Substitutions in a minibinder directed at Cas2

The binder covers a largely hydrophobic face of the β-sheet of Cas2, the CRISPR-associated endoribonuclease of Arcticibacterium luteifluviistationis, together with adjoining loops and a short helix. It has 63 residues, forming two helices behind an N-terminal loop. All structures and binding effects here come from computation, not measurement.

Target sequence: MIYMVLYDITNNSIRKRIANRLIAEGYERLQLSVYLGNKNLKNDKKLWPVFCQWIEKDNGKMAIMKLPPTVVQNIHLEGEQMIDFEYLLGQKFCMFV

Starting binder, the first lead: MSFNIEKLFAELHPLVVKEGSEDEKEVKEYLKDLIKVLRFFADNKSPEAKKLIEEIEKDAKKF

The two are predicted to dock like this:
């Protein structure tokens, strides 16, 4: 299951902190402040409250929503080659036996 | 805002309507979530957001 994380933050330090942590959790950047991952961030009881605190401190906004598989399969980013959908969907983790 | 929510969702919205999602319940939930998130981020009086919401609602009636 793929989840899209979107956030609107004006403080550069907080925005970068969120981005770095999403990358560390295996999320891929779709575009600035929009990330895709295979984890529902709301279920991370340690990380989710921290993101909420950072967002609230800057009077920002954050949302997470599920993407249907057909949407993920058909996403085409105009002029962008920053997302590897095979990797994100776990296909790059194939083990050779 | 770091992104243009209206442009992003205009590109995302047709993808589920275009091709063979067999689960009408999942499609309906997705379209409802698009509307919620769009309203959450969009400027209060954005005509682009209003138009897009109307298009999404129209397509949701198909399911």
């Amino acid at each position: 299951m793929i989840y899209m994380v979107l956030y609107d933050i004006t403080n550069n330090s907080i925005r970068k902190r969120i981005a770095n942590r999403l990358i560390a959790e295996g999320y891929e950047r779709l575009q600035l402040s929009v990330y895709l991952g295979n984890k529902n961030l709301k279920n991370d009881k340690k990380l989710w409250p921290v993101f909420c605190q950072w967002i609230e401190k800057d009077n920002g906004k954050m949302a997470i929503m599920k993407l249907p598989p057909t949407v993920v399969q058909n996403i085409h980013l105009e002029g962008e080659q920053m997302i590897d959908f095979e990797y994100l969907l776990g296909q790059k983790f194939c083990m050779f036996v | 805002m770091s992104f243009n929510i209206e442009k992003l969702f205009a590109e995302l919205h047709p993808l589920v309507v275009k091709e063979g999602s067999e689960d009408e319940k999942e499609v309906k939930e997705y379209l409802k979530d698009l509307i919620k998130v769009l309203r959450f981020f969009a400027d209060n009086k954005s005509p682009e957001a209003k138009k897009l919401i109307e298009e999404i609602e129209k397509d949701a009636k198909k399911f």

Residues belong to the binder unless assigned to the target.

(1) Following M1→L, V16→L, Y30→F and F41→Y, the binder is predicted to bind far less tightly. No reliable complex emerges, so the cause is unresolved. In the current lead, which stands, V16 and Y30 cover target V71, while F41 spans the target strands bearing L6 and A63.

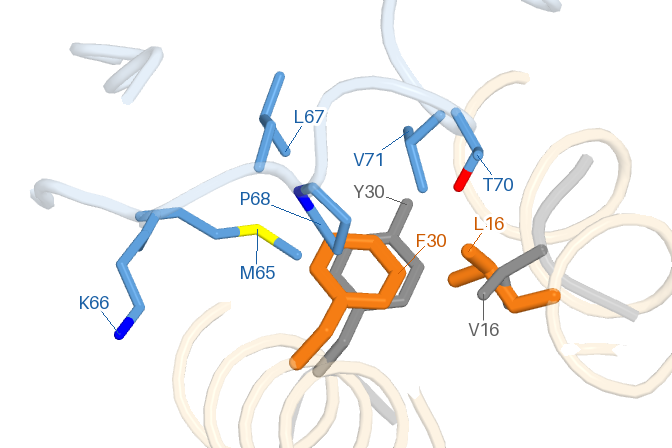
Y30→F and V16→L near target M65, P68 and V71, with old side chains gray, new ones orange and target residues blue. Throughout, dashed lines are the polar contacts of just the one model drawn; only those that persist from model to model count as bonds in the text.

(2) The F3→V, L8→Y variant is seemingly a much weaker binder when modelled, and is discarded. Its placement is uncertain. F3 and L8 both originally meet target V34, and shrinking one while enlarging the other may spoil that fit.

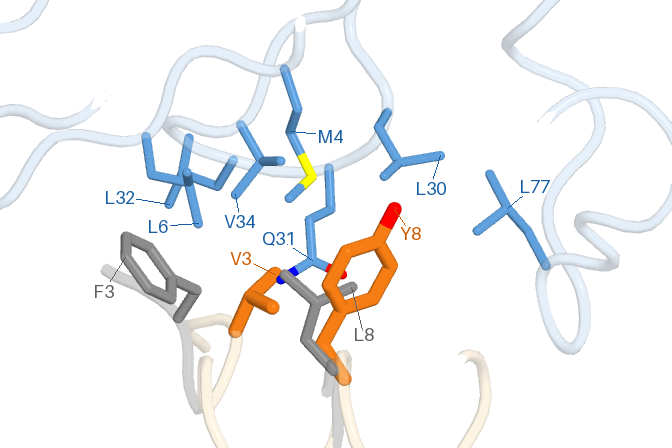
F3→V and L8→Y, laid onto the earlier pose, near target L6, L32 and V34.

(3) Incorporating M1→S and E11→Q is predicted to boost affinity. Where methionine only rested against target D8, serine hydrogen-bonds to it, a plausible benefit beside a carboxylate, although S2 loses its bond to target S33. Position 11 makes no persistent contact either way. This becomes the current lead.

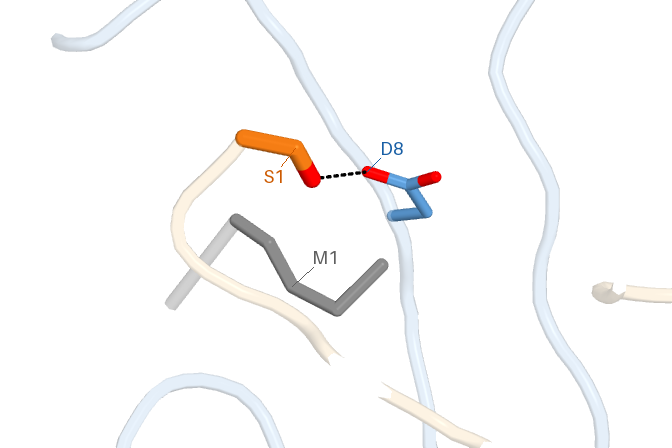
M1→S beside target D8.

(4) Following E22→L and F41→L, predicted binding is far weaker, and neither is kept. L22 touches target P68 but forfeits glutamate's hydrogen bonds to target T70. L41 retains only target L6 from the ring's broad footprint, and the binder shifts. Either loss could matter.

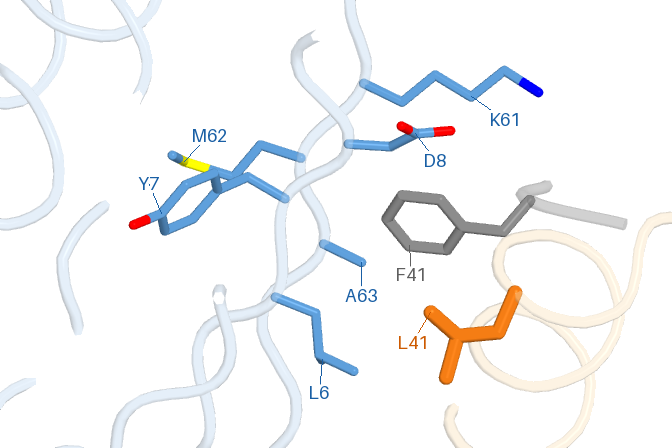
F41→L near target L6, D8, K61 and A63.

(5) The E26→A, F40→L variant binds about as well as the current lead in the model. E26 only grazed target P68 and P69. L40 gives up side-chain packing but preserves the backbone hydrogen bond to target K61, suggesting the ring is dispensable. The current lead is unchanged.

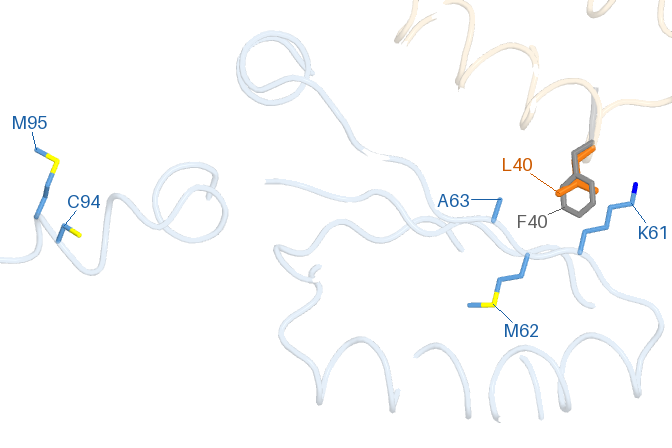
F40→L near target K61, M62 and A63.

(6) Incorporating Y30→E and L34→Y is expected to reduce affinity, and both are dropped. Y30 covered target M65, L67, P68 and V71, whereas E30 reaches only P68. Y34 adds target L67 in a shifted pose, but perhaps cannot offset exchanging a ring for a charge on this nonpolar patch.

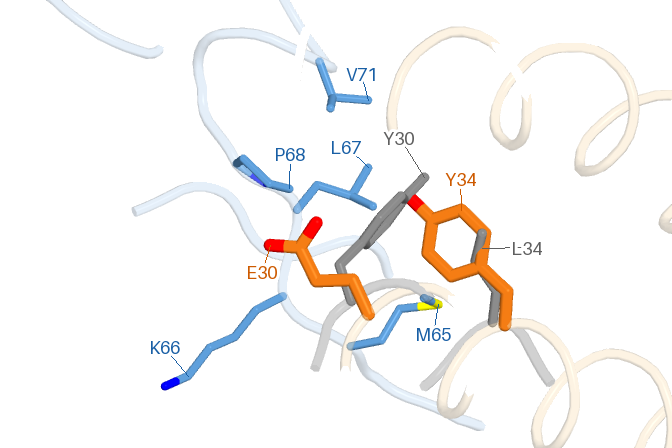
Y30→E and L34→Y near target M65, L67, P68 and V71.

(7) Following D33→A and F41→Q, the binder is predicted to bind far less tightly, with no dependable pose. D33 only brushed target M65, so losing the extensive packing of F41 is the likelier cause. The current lead stays.

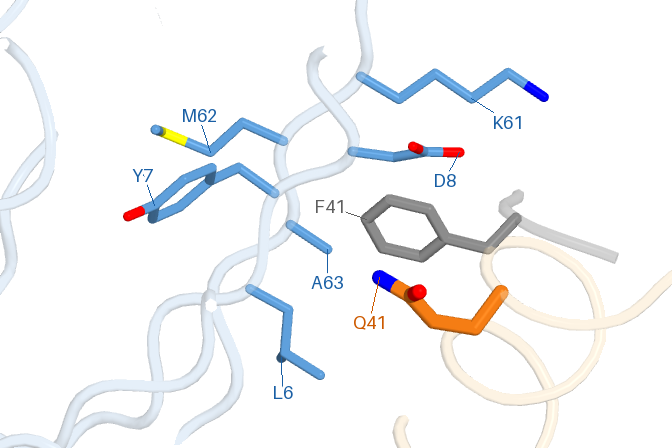
F41→Q near target L6, Y7, K61 and A63.

(8) The H13→F, E19→Y variant is seemingly a stronger binder when modelled, and becomes the current lead. Neither original residue held a steady contact, nor does F13. Y19, however, lies against target T70, V71 and N74, with a backbone hydrogen bond to T70. This added coverage probably helps, though the whole binder also shifts.

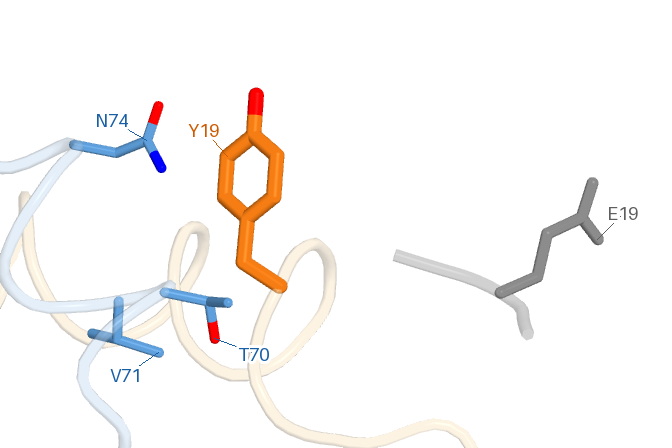
E19→Y near target T70, V71 and N74, with the old binder laid onto the new pose.

(9) Incorporating L8→M and F40→L is predicted to raise affinity, and both are carried forward. M8 keeps target V34 but releases target M4 and L30, while L40 keeps target K61 but releases target M62 and A63. S2 and F3 gain contact with target L32 and V34, respectively, yet the contacts do not clearly explain the improvement.

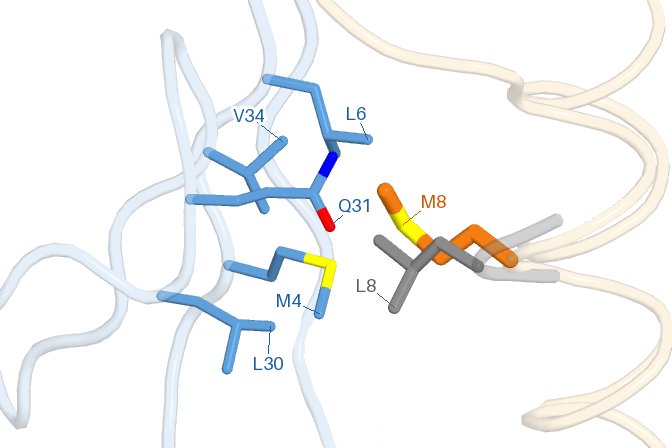
L8→M near target M4, L30 and V34.

(10) Following S2→Y, I5→K, Y19→F and Y30→E, predicted binding is far weaker, and the variant is set aside. F19 preserves the tyrosine's contacts, making it an unlikely cause. Y2 loses target L32 and S33, and E30 loses target K66. K5 reaches target L6, Y7 and V34 as F3 loses target L6, S33 and V34, suggesting a disrupted N-terminal fit.

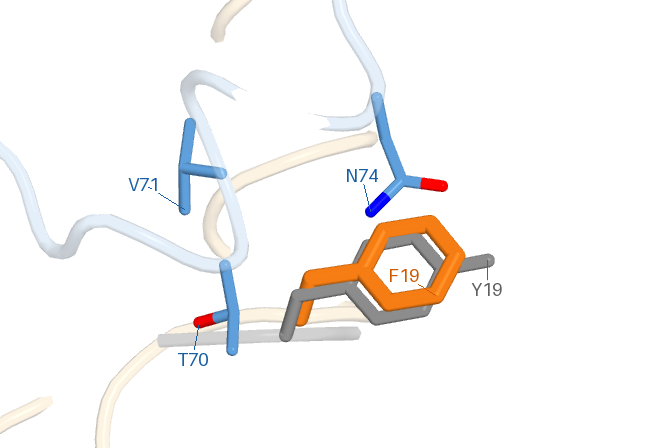
Y19→F near target T70, V71 and N74.

(11) The F9→Y, Q11→L variant is seemingly a weaker binder in the model and is not retained. L11, replacing a marginal glutamine, reaches target L30 and G79, but Y9 loses phenylalanine's contacts with target L6 and M65. A hydroxyl may be poorly accommodated between these nonpolar side chains.

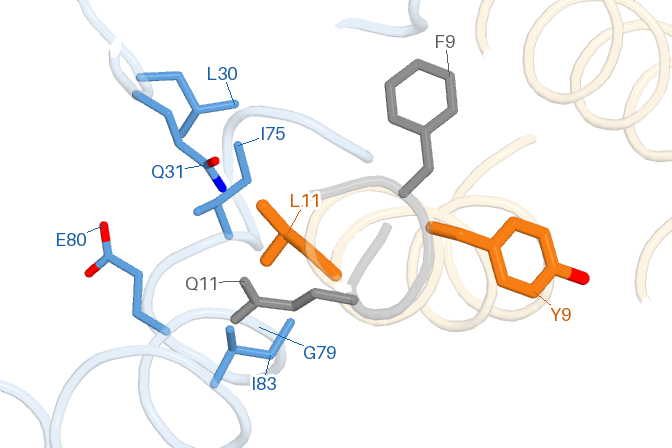
Q11→L and F9→Y near target L30, I75 and G79, with the old binder laid onto the new pose.

(12) Incorporating I5→M and S21→P is expected to lower affinity, so the current lead stands. M5 engages target L6 more fully, and P21 newly meets target P68. However, F3 loses target L6 and S33, so methionine may be competing with the ring for space.

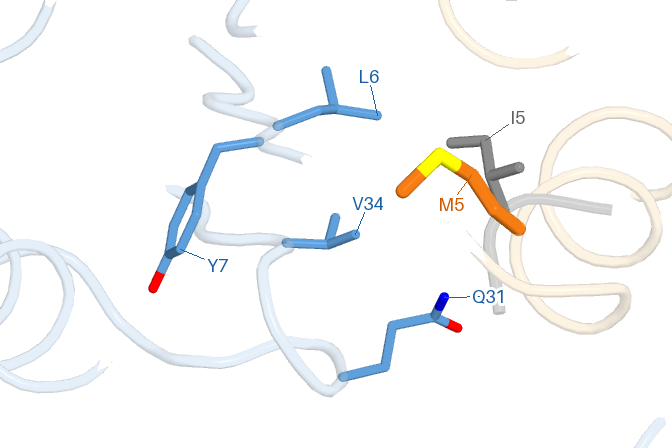
I5→M near target L6 and V34, with the old binder laid onto the new pose.

(13) Following S2→N, N4→D, K36→S and L38→I, the binder is predicted to bind more tightly. Like serine, N2 touches target L32 and hydrogen-bonds to target S33, but it adds bonds to target D8, through its own backbone, and to the backbone of target I9. S1 also regains its bond to target D8. The other substituted positions lack steady contacts, so this polar network is the likeliest explanation. All four enter the current lead.

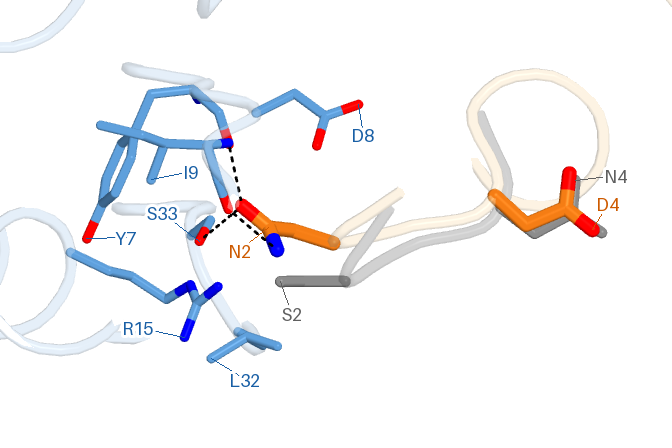
S2→N and N4→D near target D8, I9, L32 and S33.

(14) The F3→Y, L40→Y variant is seemingly a weaker binder when modelled, and is passed over. Y40 adds packing against target M62 and A63 and a hydrogen bond to the M62 backbone. Y3, however, loses the ring's hold on target L6, Y7, S33 and V34, and N2 loses target D8 and I9. These losses apparently outweigh the gains.

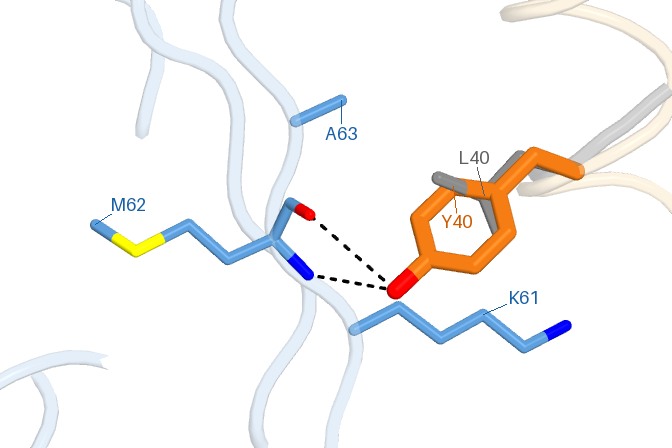
L40→Y near target K61, M62 and A63.

(15) Incorporating F3→V and Y30→L is predicted to reduce affinity sharply, and neither is adopted. Valine only skims the surface that F3 filled, and L30 keeps target P68 but loses target K66. N2 also loses its hydrogen bonds, suggesting that the neighbouring ring positions the loop.

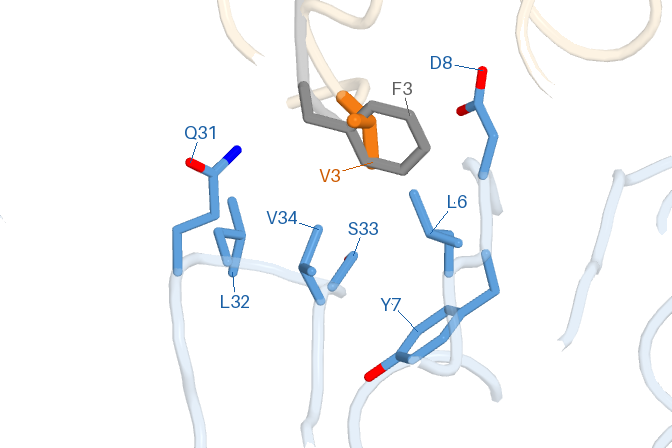
F3→V near target L6, Y7, S33 and V34.

(16) Following I5→S, F9→Y, L34→E and V37→A, predicted binding is far weaker, and no credible complex forms. F9, L34 and V37 all met target M65, with F9 and V37 also covering target L6. Making this cluster more polar and trimming its side chains plausibly undermines it. The current lead remains.

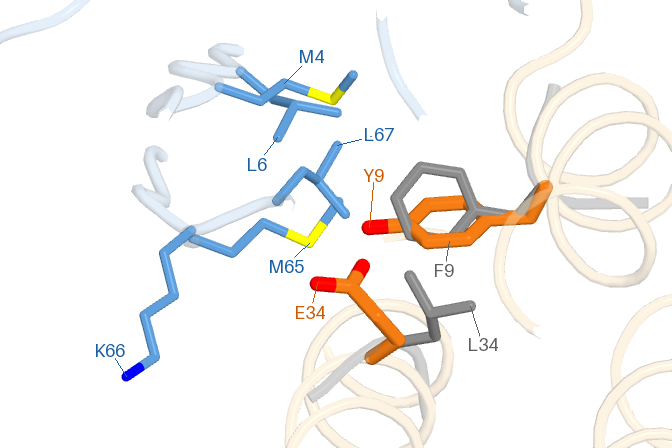
F9→Y and L34→E, laid onto the earlier pose, near target L6 and M65.

(17) The N2→V, G20→T variant is seemingly a weaker binder in the model and is not kept. V2 retains target L32 but loses the hydrogen bonds to target D8, I9 and S33, probably the main cost. T20 meets target P68, which glycine only skirted, while Y19 loses target V71.

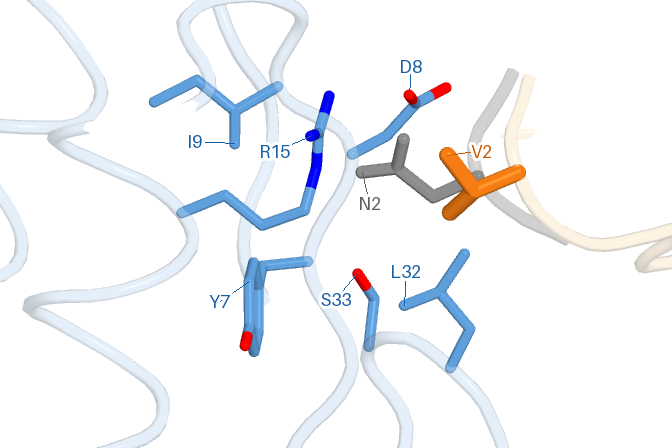
N2→V near target D8, I9, L32 and S33.

The best design is variant 13, which accumulates the substitutions of variants 3, 8, 9 and 13. It is predicted to bind far better than the starting binder, with a confidently modelled interface.

Final binder: SNFDIEKMFAQLFPLVVKYGSEDEKEVKEYLKDLISVIRLFADNKSPEAKKLIEEIEKDAKKF

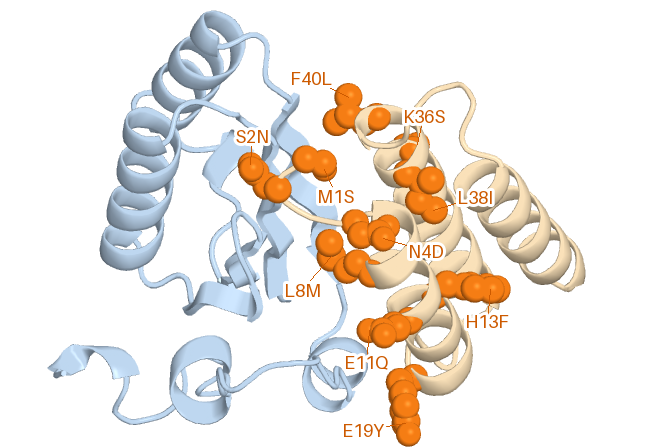
The final complex, with the target pale blue, the binder pale orange and side chains that differ from the start as orange spheres.

The predictions favor a hydrophobic centre with hydrogen bonds at its edges, although substitutions were always combined and individual roles are inferred. On the sheet, they favor phenylalanine at binder positions 3, 9 and 41, all converging on target L6, supported by M8 against target V34 and by L34 and V37 against target M65. L12, L15 and V16 supply aliphatic cover around target V71, N74 and I75, with aromatic side chains at 19, against target T70, and at 30, against target P68. The N-terminal loop is best served by small polar residues, S1 and N2, bonding to target D8, I9 and S33. Position 40 contributes a backbone bond to target K61, and leucine suffices there.

The predictions disfavor shrinking or hydroxylating the three central phenylalanines, placing glutamate at 30 or 34, lengthening the side chain at 5, and putting valine or tyrosine at 2. New contacts elsewhere do not appear to repay the loss of F3 or F9 from the sheet.